Q: The target is 2-dehydro-3-deoxy-D-gluconate 5-dehydrogenase from Alphaproteobacteria, possibly a single domain of it.

Target, whose residues carry no prefix: MTYPAFDLTGKTALVTGGNSGIGLGMAEALARADADICIWGTNEQKNSLASEKLTRHGIKVLALQCDVAVETAVEDAFAKTLDALGQVDAWFCQCRCRRVGQVLR

Starting antibody Fv, with heavy (H:) and light (L:) chains each numbered sequentially: VH: EVQLLESGGGVVQPGGSLRLSCAASGFTVSDYNMNWVRQAPGRGLEWVSAIRAGSGRAYYADSVKGRFTISRDNSKNTLYLQMNSLRAEDTAVYYCAKSSPIPEGGANSYPLDYWGQGTLVTVSS VL: DIVMTQSPLSLPVTPGEPASISCRSSQSLFFHENNDLLDWYLQKPGQSPQLLIYLASNRASGVPDRFSGSGSGTDFTLKISRVEAEDVGVYYCMQDKKYPYTFGQGTRLEIK

This is the structural model for those sequences.
């Protein structure tokens, strides 16, 4: 008898800093559960590599360049995230992401 | 080279069962979203089912939900479609198709970029 | 379900002339920037379908440049700049934005 996998089909997760490190680890775990993923990161090459890794789970992946310290960049990136994926059911960010929470209010 | 070879089609009575196979070569079947698409004689294409890369979670069109089961056997690199409670409207050529992710500008598309030759299923008395 | 509607359903064309096929979706297929999750397939007589266009406007490998896709949101067009005899077949649009994936009814292109 095996445990059924977590199923997040139909859910969308936003992971700030999701292009490397702990953020990418979280994004991969969510992708294994069939969530669609949006990652925000400042480094385009890391974004591209992370996107390739995440798409191997067969889900929708959006990777956006975004400096979360800049309020207008956050507003723009969030609008693009909603346009692409329709919703954000959960978001994950580190301490440096406090402005994301303020903007998204 | 990527190849997909369907088999298992045939004639069956209403209420009967068949299992279709799709032998894959040139790629690992569990690394990609795999699909079944059917085409009734003289009609258009209808997506039937998919199995998700990695997780193996299955998805079905409403017309077959509860009657068909998609699966794969990674040791044989083969995709299956178990078809139960068959009806006349299930008569079609059944194609297996591979989805390859197309990352472009941070967007992903999963077009059906490789197709098998198809196998005919006929449901009639 | 996202409903895909093609027009025309039958398209007789004189060789060398342009052809245009319309596809409309019941919901937006937009994903990101110029990327809409709309694909085009060609099924030649007696053959399996083959991918022509992905992300509304990108030609698949080996597809001649006389084929082009355009459109966004809910309205999409496939154009053939000069139809050749080998282009005969049925053209389908498909959305891969969400399950269930859905096809248009098909457009049969024939030489007059």
């Amino acid at each position: 008898m095996t445990y059924p996998a977590f199923d997040l089909t139909g859910k969308t997760a936003l992971v700030t800093g999701g292009n490397s490190g702990i953020g990418l680890g979280m994004a991969e775990a969510l992708a294994r559960a069939d969530a669609d993923i949006c990652i925000w990161g400042t480094n385009e090459q890391k974004n591209s590599l992370a996107s390739e890794k995440l798409t191997r789970h067969g889900i929708k992946v959006l990777a956006l360049q975004c400096d979360v310290a800049v309020e207008t960049a956050v507003e723009d990136a969030f609008a693009k995230t909603l346009d692409a994926l329709g919703q954000v059911d959960a978001w994950f960010c580190q301490c440096r992401c406090r402005r994301v929470g303020q903007v998204l209010r | 080279e990527v190849q997909l070879l369907e088999s298992g089609g045939g004639v069956v009575q209403p209420g009967g069962s068949l299992r279709l196979s799709c032998a894959a070569s040139g790629f690992t079947v569990s690394d990609y979203n795999m699909n079944w698409v059917r085409q009734a004689p003289g009609r258009g294409l209808e997506w039937v089912s998919a199995i998700r890369a990695g997780s193996g979670r299955a998805y079905y069109a409403d017309s077959v939900k509860g009657r068909f089961t998609i699966s794969r056997d990674n040791s044989k690199n083969t995709l299956y479609l178990q078809m139960n409670s068959l009806r006349a409207e299930d008569t079609a050529v059944y194609y297996c198709a591979k989805s390859s992710p197309i990352p472009e500008g941070g967007a992903n598309s999963y077009p059906l970029d490789y197709w098998g030759q198809g196998t005919l299923v006929t449901v009639s008395s | 379900d996202i409903v895909m509607t093609q027009s025309p359903l039958s398209l007789p064309v004189t060789p060398g002339e342009p052809a245009s096929i319309s596809c409309r979706s019941s919901q937006s297929l937009f994903f990101h920037e110029n990327n809409d999750l709309l694909d085009w397939y060609l099924q030649k007589p007696g053959q399996s379908p083959q991918l022509l266009i992905y992300l509304a406007s990108n030609r698949a490998s080996g597809v001649p440049d006389r084929f082009s896709g355009s459109g966004s949101g809910t309205d999409f067009t496939l154009k053939i700049s000069r139809v050749e005899a080998e282009d005969v077949g049925v053209y389908y649009c498909m959305q891969d934005k969400k399950y269930p994936y859905t096809f248009g009814q098909g457009t049969r292109l024939e030489i007059k």

A: All structures and binding outcomes here are computed predictions, not measurements.

Q: What do H:A53P, L:F30I and L:K97R do in the first round?

A: H:A53 grazes R56, H57 and G58, L:F30 rests on D83, and L:K97 brushes K60, D83 and A84. The calculation disfavors the trio, so the starting design remains the template, the best so far. No reliable pose emerges to explain why.

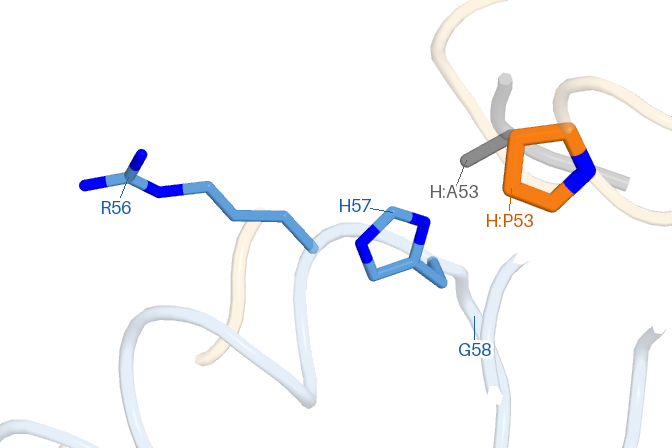
H:A53P near R56, H57 and G58, with the old side chain gray, the new one orange and target residues blue. The close-ups each come from a single predicted structure, whose polar contacts are dashed; a bond that most other predictions lack is treated as absent in the text.

Q: What about H:P103Q with L:F31L?

A: H:P103, in CDR-H3, has no lasting contact, while L:F31, in CDR-L1, lies against V61, L62, A84 and L85. By the model, this design is far more likely to bind, and it becomes the template. H:Q103 hydrogen bonds to the side chain and backbone of S48, whereas L:L31 keeps only A84. Elsewhere, H:N108 gains a bond to S51, while H:R52 and H:Y59 each lose one. Glutamine may suit this polar helix face, though neither mutation is tested alone.

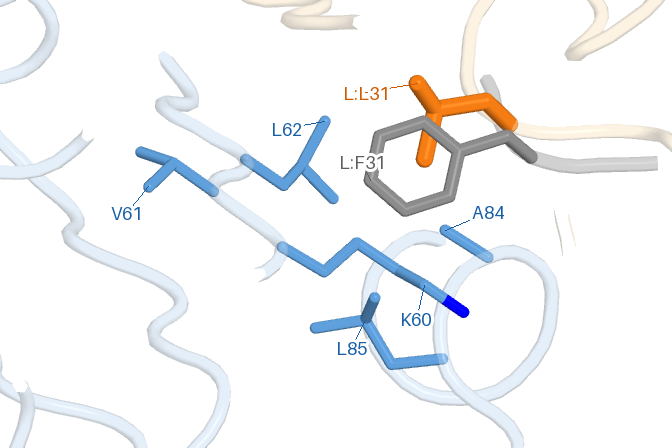
L:F31L beside K60, V61, L62, A84 and L85.

Q: Next come H:S99A, H:Y110F and L:D36S.

A: Of these, only H:Y110 steadily touches the target, covering T55, G58 and I59 and hydrogen bonding to the T55 and I59 backbone. The calculation favors the set, and all three join the template. H:F110 keeps the packing without the hydroxyl, suggesting that the ring matters more, while the other two still make no steady contact. H:R52 regains its bond to G58, H:R57 settles against D7 and D34, and H:Q103 loses its bonds to S48. The credit cannot be divided.

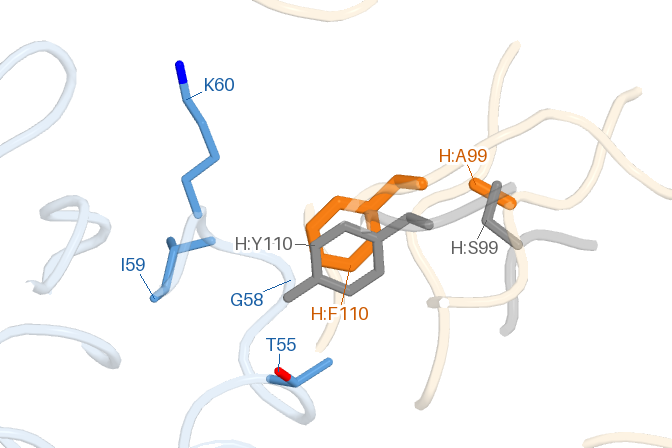
H:Y110F and H:S99A with T55, G58, I59 and K60.

Q: How do H:A53L and H:G106P fare?

A: H:A53 only skims R56, H57 and G58, and H:G106 forms a backbone-to-backbone hydrogen bond with A63. The pair is strongly disfavored by the calculation. Yet H:L53 packs against all three neighbors and H:P106 keeps the bond, so the contacts do not explain the drop.

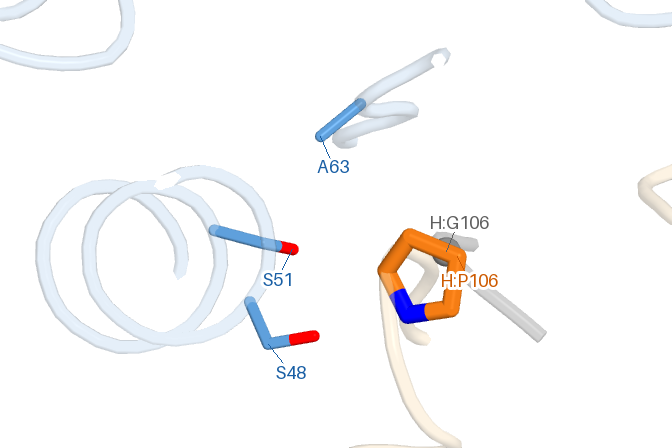
H:G106P near S48, S51 and A63.

Q: And H:N108S together with H:F110Y?

A: H:N108 hydrogen bonds to T55 and the backbone of I59 and V61, and lies against K60 and V61. H:F110 covers T55, G58 and I59. The model rates binding far less likely. H:Y110 recovers its backbone bonds, but H:S108, while holding V61, loses those to T55 and I59. Serine is probably too short to bridge helix and strand, although its effect is not isolated.

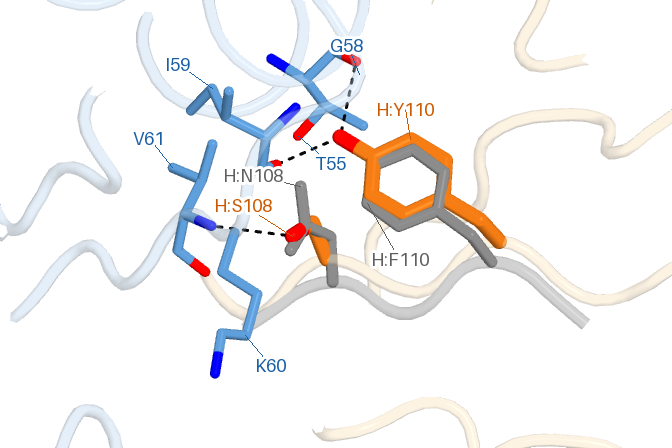
H:N108S and H:F110Y with T55, G58, I59, K60 and V61.

Q: What happens with H:N33Q, H:Y59K and H:N108D?

A: H:N33, in CDR-H1, bonds to the G58 backbone, H:Y59 bonds to and rests on T9, and H:N108 links T55 with I59 and V61. The calculation heavily disfavors this combination and finds no dependable pose. Aspartate lacks asparagine's side-chain hydrogen bond donor, which may matter beside backbone carbonyls, but any of the three could be responsible.

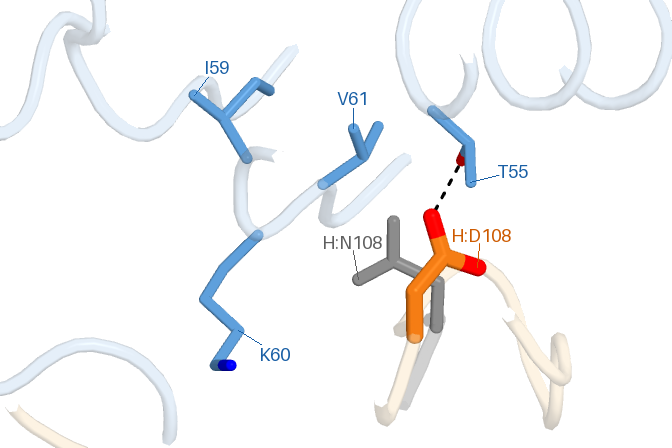
H:N108D among T55, I59, K60 and V61.

Q: Suppose the mutations are H:N108R, H:F110L and L:L37V.

A: H:N108 and H:F110 share the stretch from T55 to V61, and L:L37 just reaches K60. Binding becomes much less likely, by the model. With no trustworthy pose, one can only suspect that a long, charged arginine fits poorly where a compact amide sits.

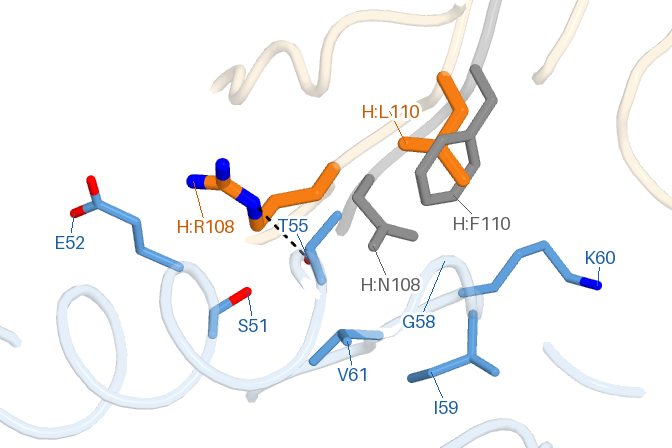
H:N108R and H:F110L with S51, E52, T55 and G58 through V61.

Q: How about H:G106N, H:N108S and H:F110I?

A: These CDR-H3 positions supply the backbone bond to A63, the bonds around V61 and the ring over G58. Replacing them together is sharply disfavored by the calculation. The pose is too uncertain to read, perhaps because three neighboring points of attachment change at once.

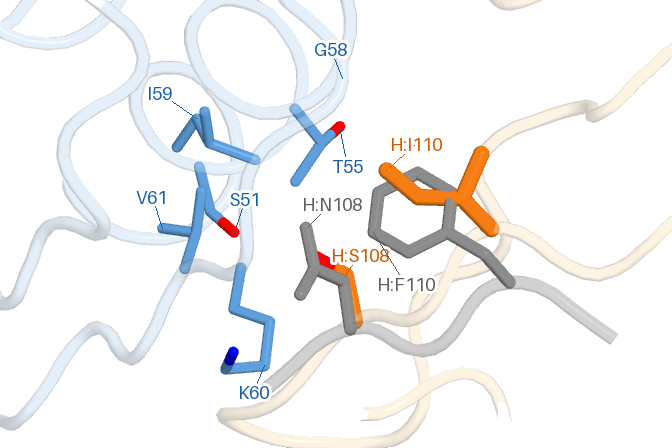
H:N108S and H:F110I with S51, T55 and G58 through V61.

Q: What comes of H:N33L, L:F30L and L:L37Y?

A: H:N33 holds the G58 backbone, L:F30 leans on D83, and L:L37 hardly meets K60. The model makes this variant less likely to bind. L:L30 keeps D83, L:Y37 packs against K60, and H:R52 gains a salt bridge to the target's D36. However, H:L33 loses steady contact, and H:Y59 loses its bond to T9. Leucine's side chain cannot hydrogen bond to G58, a plausible part of the cost.

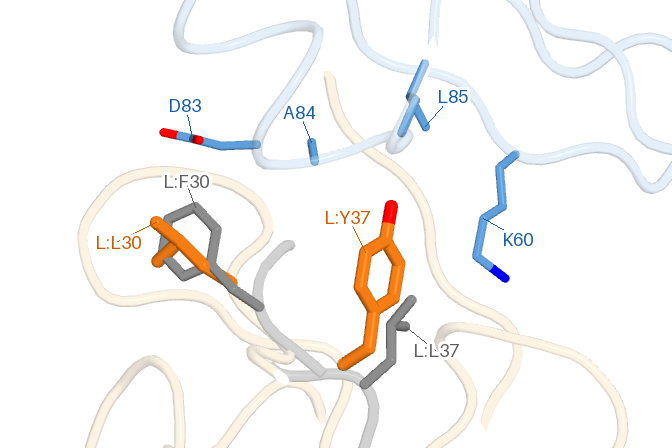
L:F30L and L:L37Y near K60, D83, A84 and L85.

Q: Where does the round with H:R57Y and H:F110N lead?

A: H:R57, in CDR-H2, forms salt bridges with D7 and D34, bonds to the F6 and R32 backbone, and touches A33. H:F110 lies over T55, G58 and I59. The calculation disfavors the pair by a wide margin. H:Y57 merely rests on the aspartates, and H:N110 scarcely reaches G58 and I59. H:S55 also loses its bond to D34, and H:N108 its backbone pairing with V61. Both the missing charge and the missing ring could contribute.

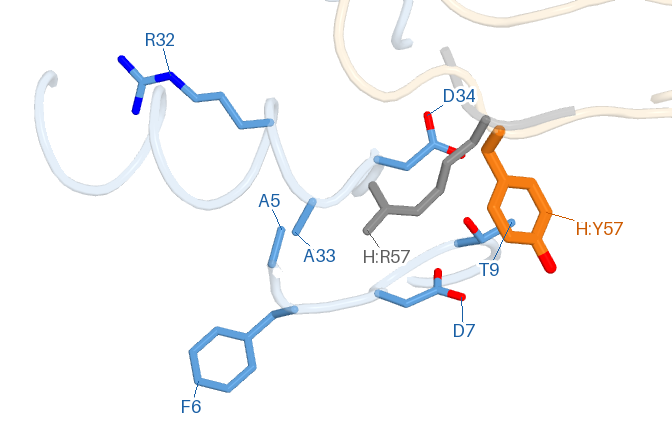
H:R57Y with A5, F6, D7, T9, R32, A33 and D34.

Q: What is the effect of H:Q103Y and L:H32Y?

A: In the template, H:Q103 bonds to S51 and packs against E52, while L:H32 touches L62. The two tyrosines are disfavored by the calculation. H:Y103 keeps S51 but leaves E52, and L:Y32 adds L64. Meanwhile, the bonds from H:R52 to G58 and H:Y59 to T9 disappear, so the larger rings may shift the antibody's seating.

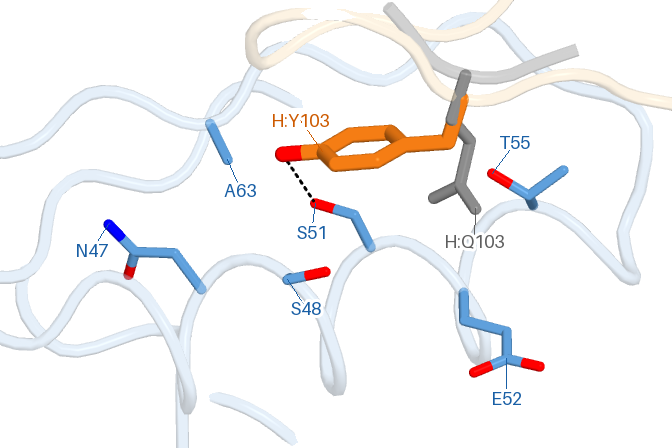
H:Q103Y near N47, S48, S51, E52, T55 and A63.

Q: Take H:N33Q, H:A53P and H:F110N together.

A: All three original residues sit around G58: H:N33 bonds to its backbone, H:A53 grazes it and H:F110 covers it. This design is far less likely to bind, by the model, and has no credible pose. Disturbing that loop from several sides may be the cause.

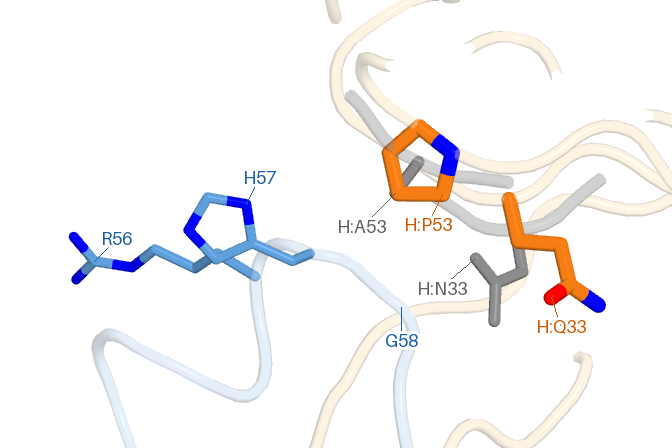
H:A53P and H:N33Q beside R56, H57 and G58.

Q: What follows from H:Q103K, H:G106L and L:L37F?

A: H:Q103 engages S51 and E52, H:G106 pairs with the A63 backbone, and L:L37 brushes K60. Modelled binding is less likely. H:K103 switches to S48, with no salt bridge to E52. H:L106 keeps A63 and adds L64, and L:F37 packs against K60, but L:H32 loses L62. The extra packing apparently fails to offset the other changes.

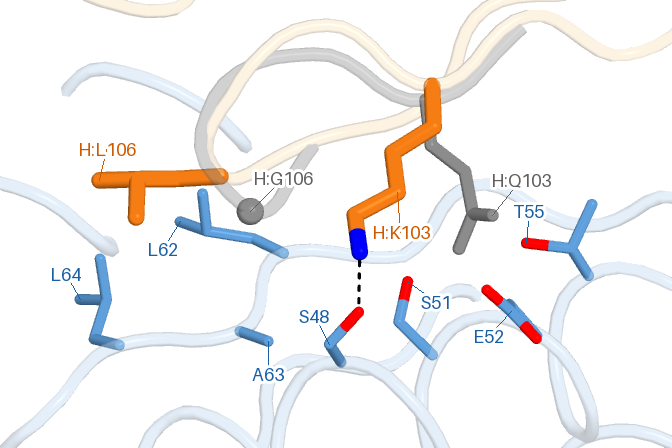
H:G106L and H:Q103K with S48, S51, E52, T55, L62, A63 and L64.

Q: And H:D31G with H:Y59H?

A: H:D31 lightly touches R56, and H:Y59 packs and hydrogen bonds at T9. The calculation has no real preference, so the template stays. H:G31 still skims R56, while H:H59 only grazes T9, suggesting that the bond there is dispensable.

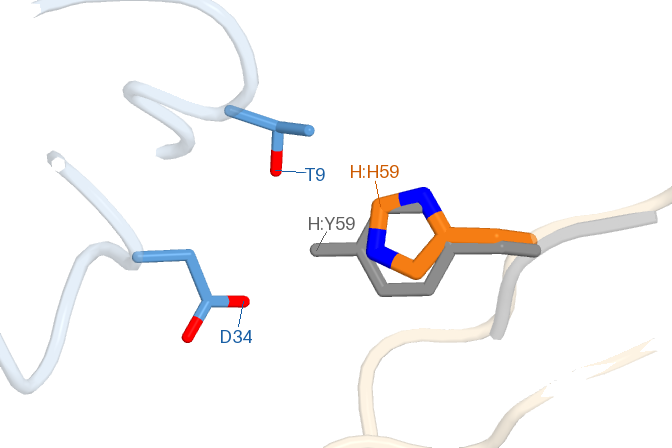
H:Y59H near T9 and D34.

Q: How does the model treat H:Y59N, H:N108Y and H:F110L?

A: H:Y59 meets T9, H:N108 bonds to T55, I59 and V61, and H:F110 covers T55, G58 and I59. It finds the variant much less likely to bind. H:Y108 spreads over S51, E52, T55 and V61 but retains only the backbone-to-backbone bond. H:L110 loses T55, H:N59 hardly reaches T9, and H:R52 slips off G58 and I59. Broader packing seems a poor substitute for well-placed hydrogen bonds.

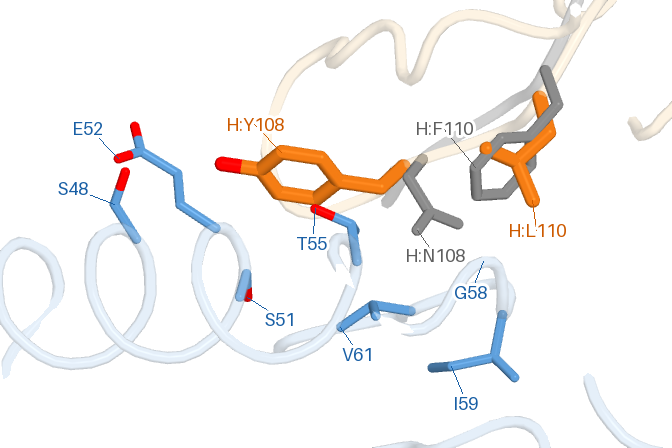
H:N108Y and H:F110L with S48, S51, E52, T55, G58, I59 and V61.

Q: Which design is best overall?

A: The template from round three, carrying H:S99A, H:P103Q, H:Y110F, L:F31L and L:D36S. By the model it is far more likely to bind than the start, with moderate confidence in its interface.

Its sequence: VH: EVQLLESGGGVVQPGGSLRLSCAASGFTVSDYNMNWVRQAPGRGLEWVSAIRAGSGRAYYADSVKGRFTISRDNSKNTLYLQMNSLRAEDTAVYYCAKASPIQEGGANSFPLDYWGQGTLVTVSS VL: DIVMTQSPLSLPVTPGEPASISCRSSQSLFLHENNSLLDWYLQKPGQSPQLLIYLASNRASGVPDRFSGSGSGTDFTLKISRVEAEDVGVYYCMQDKKYPYTFGQGTRLEIK

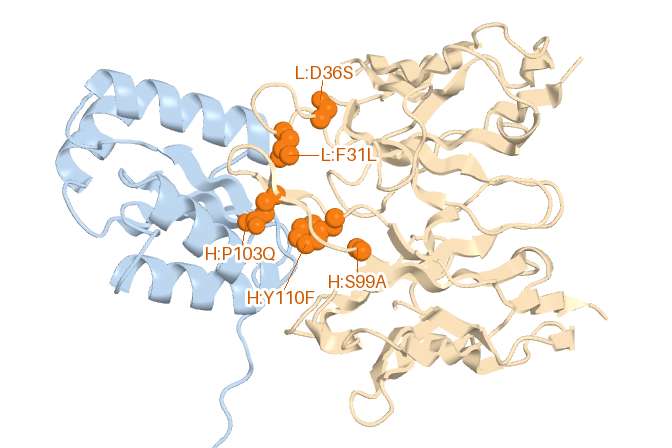
The whole final complex, with the target pale blue, the binder pale orange and side chains differing from the start as orange spheres.

Q: What does this target want from a binder?

A: The predictions favor a close fit to the helix, loop and strand running from S51 to A63. H:N108 offers a compact, neutral amide for T55 and the I59 and V61 backbone, and H:F110 lays an aromatic ring over T55, G58 and I59. H:N33 bonds to G58, H:Q103 meets S51 and E52, and H:G106 pairs with A63. The acidic D7 and D34 suit positive charge, with H:R57 reaching both and H:R52, helped by H:S55, holding D34. The light chain adds contacts at K60, L62 and D83, while H:D31 and H:Y59 appear more tolerant of change.

Every design that replaces H:N108 or removes the ring at H:F110 is strongly disfavored by the calculation, as is the one giving up H:R57. Added bulk at H:A53, H:G106 or L:L37 never comes with a predicted gain. Since mutations always arrive in groups, these preferences are inferences, but they argue against trading backbone hydrogen bonds or salt bridges for extra packing.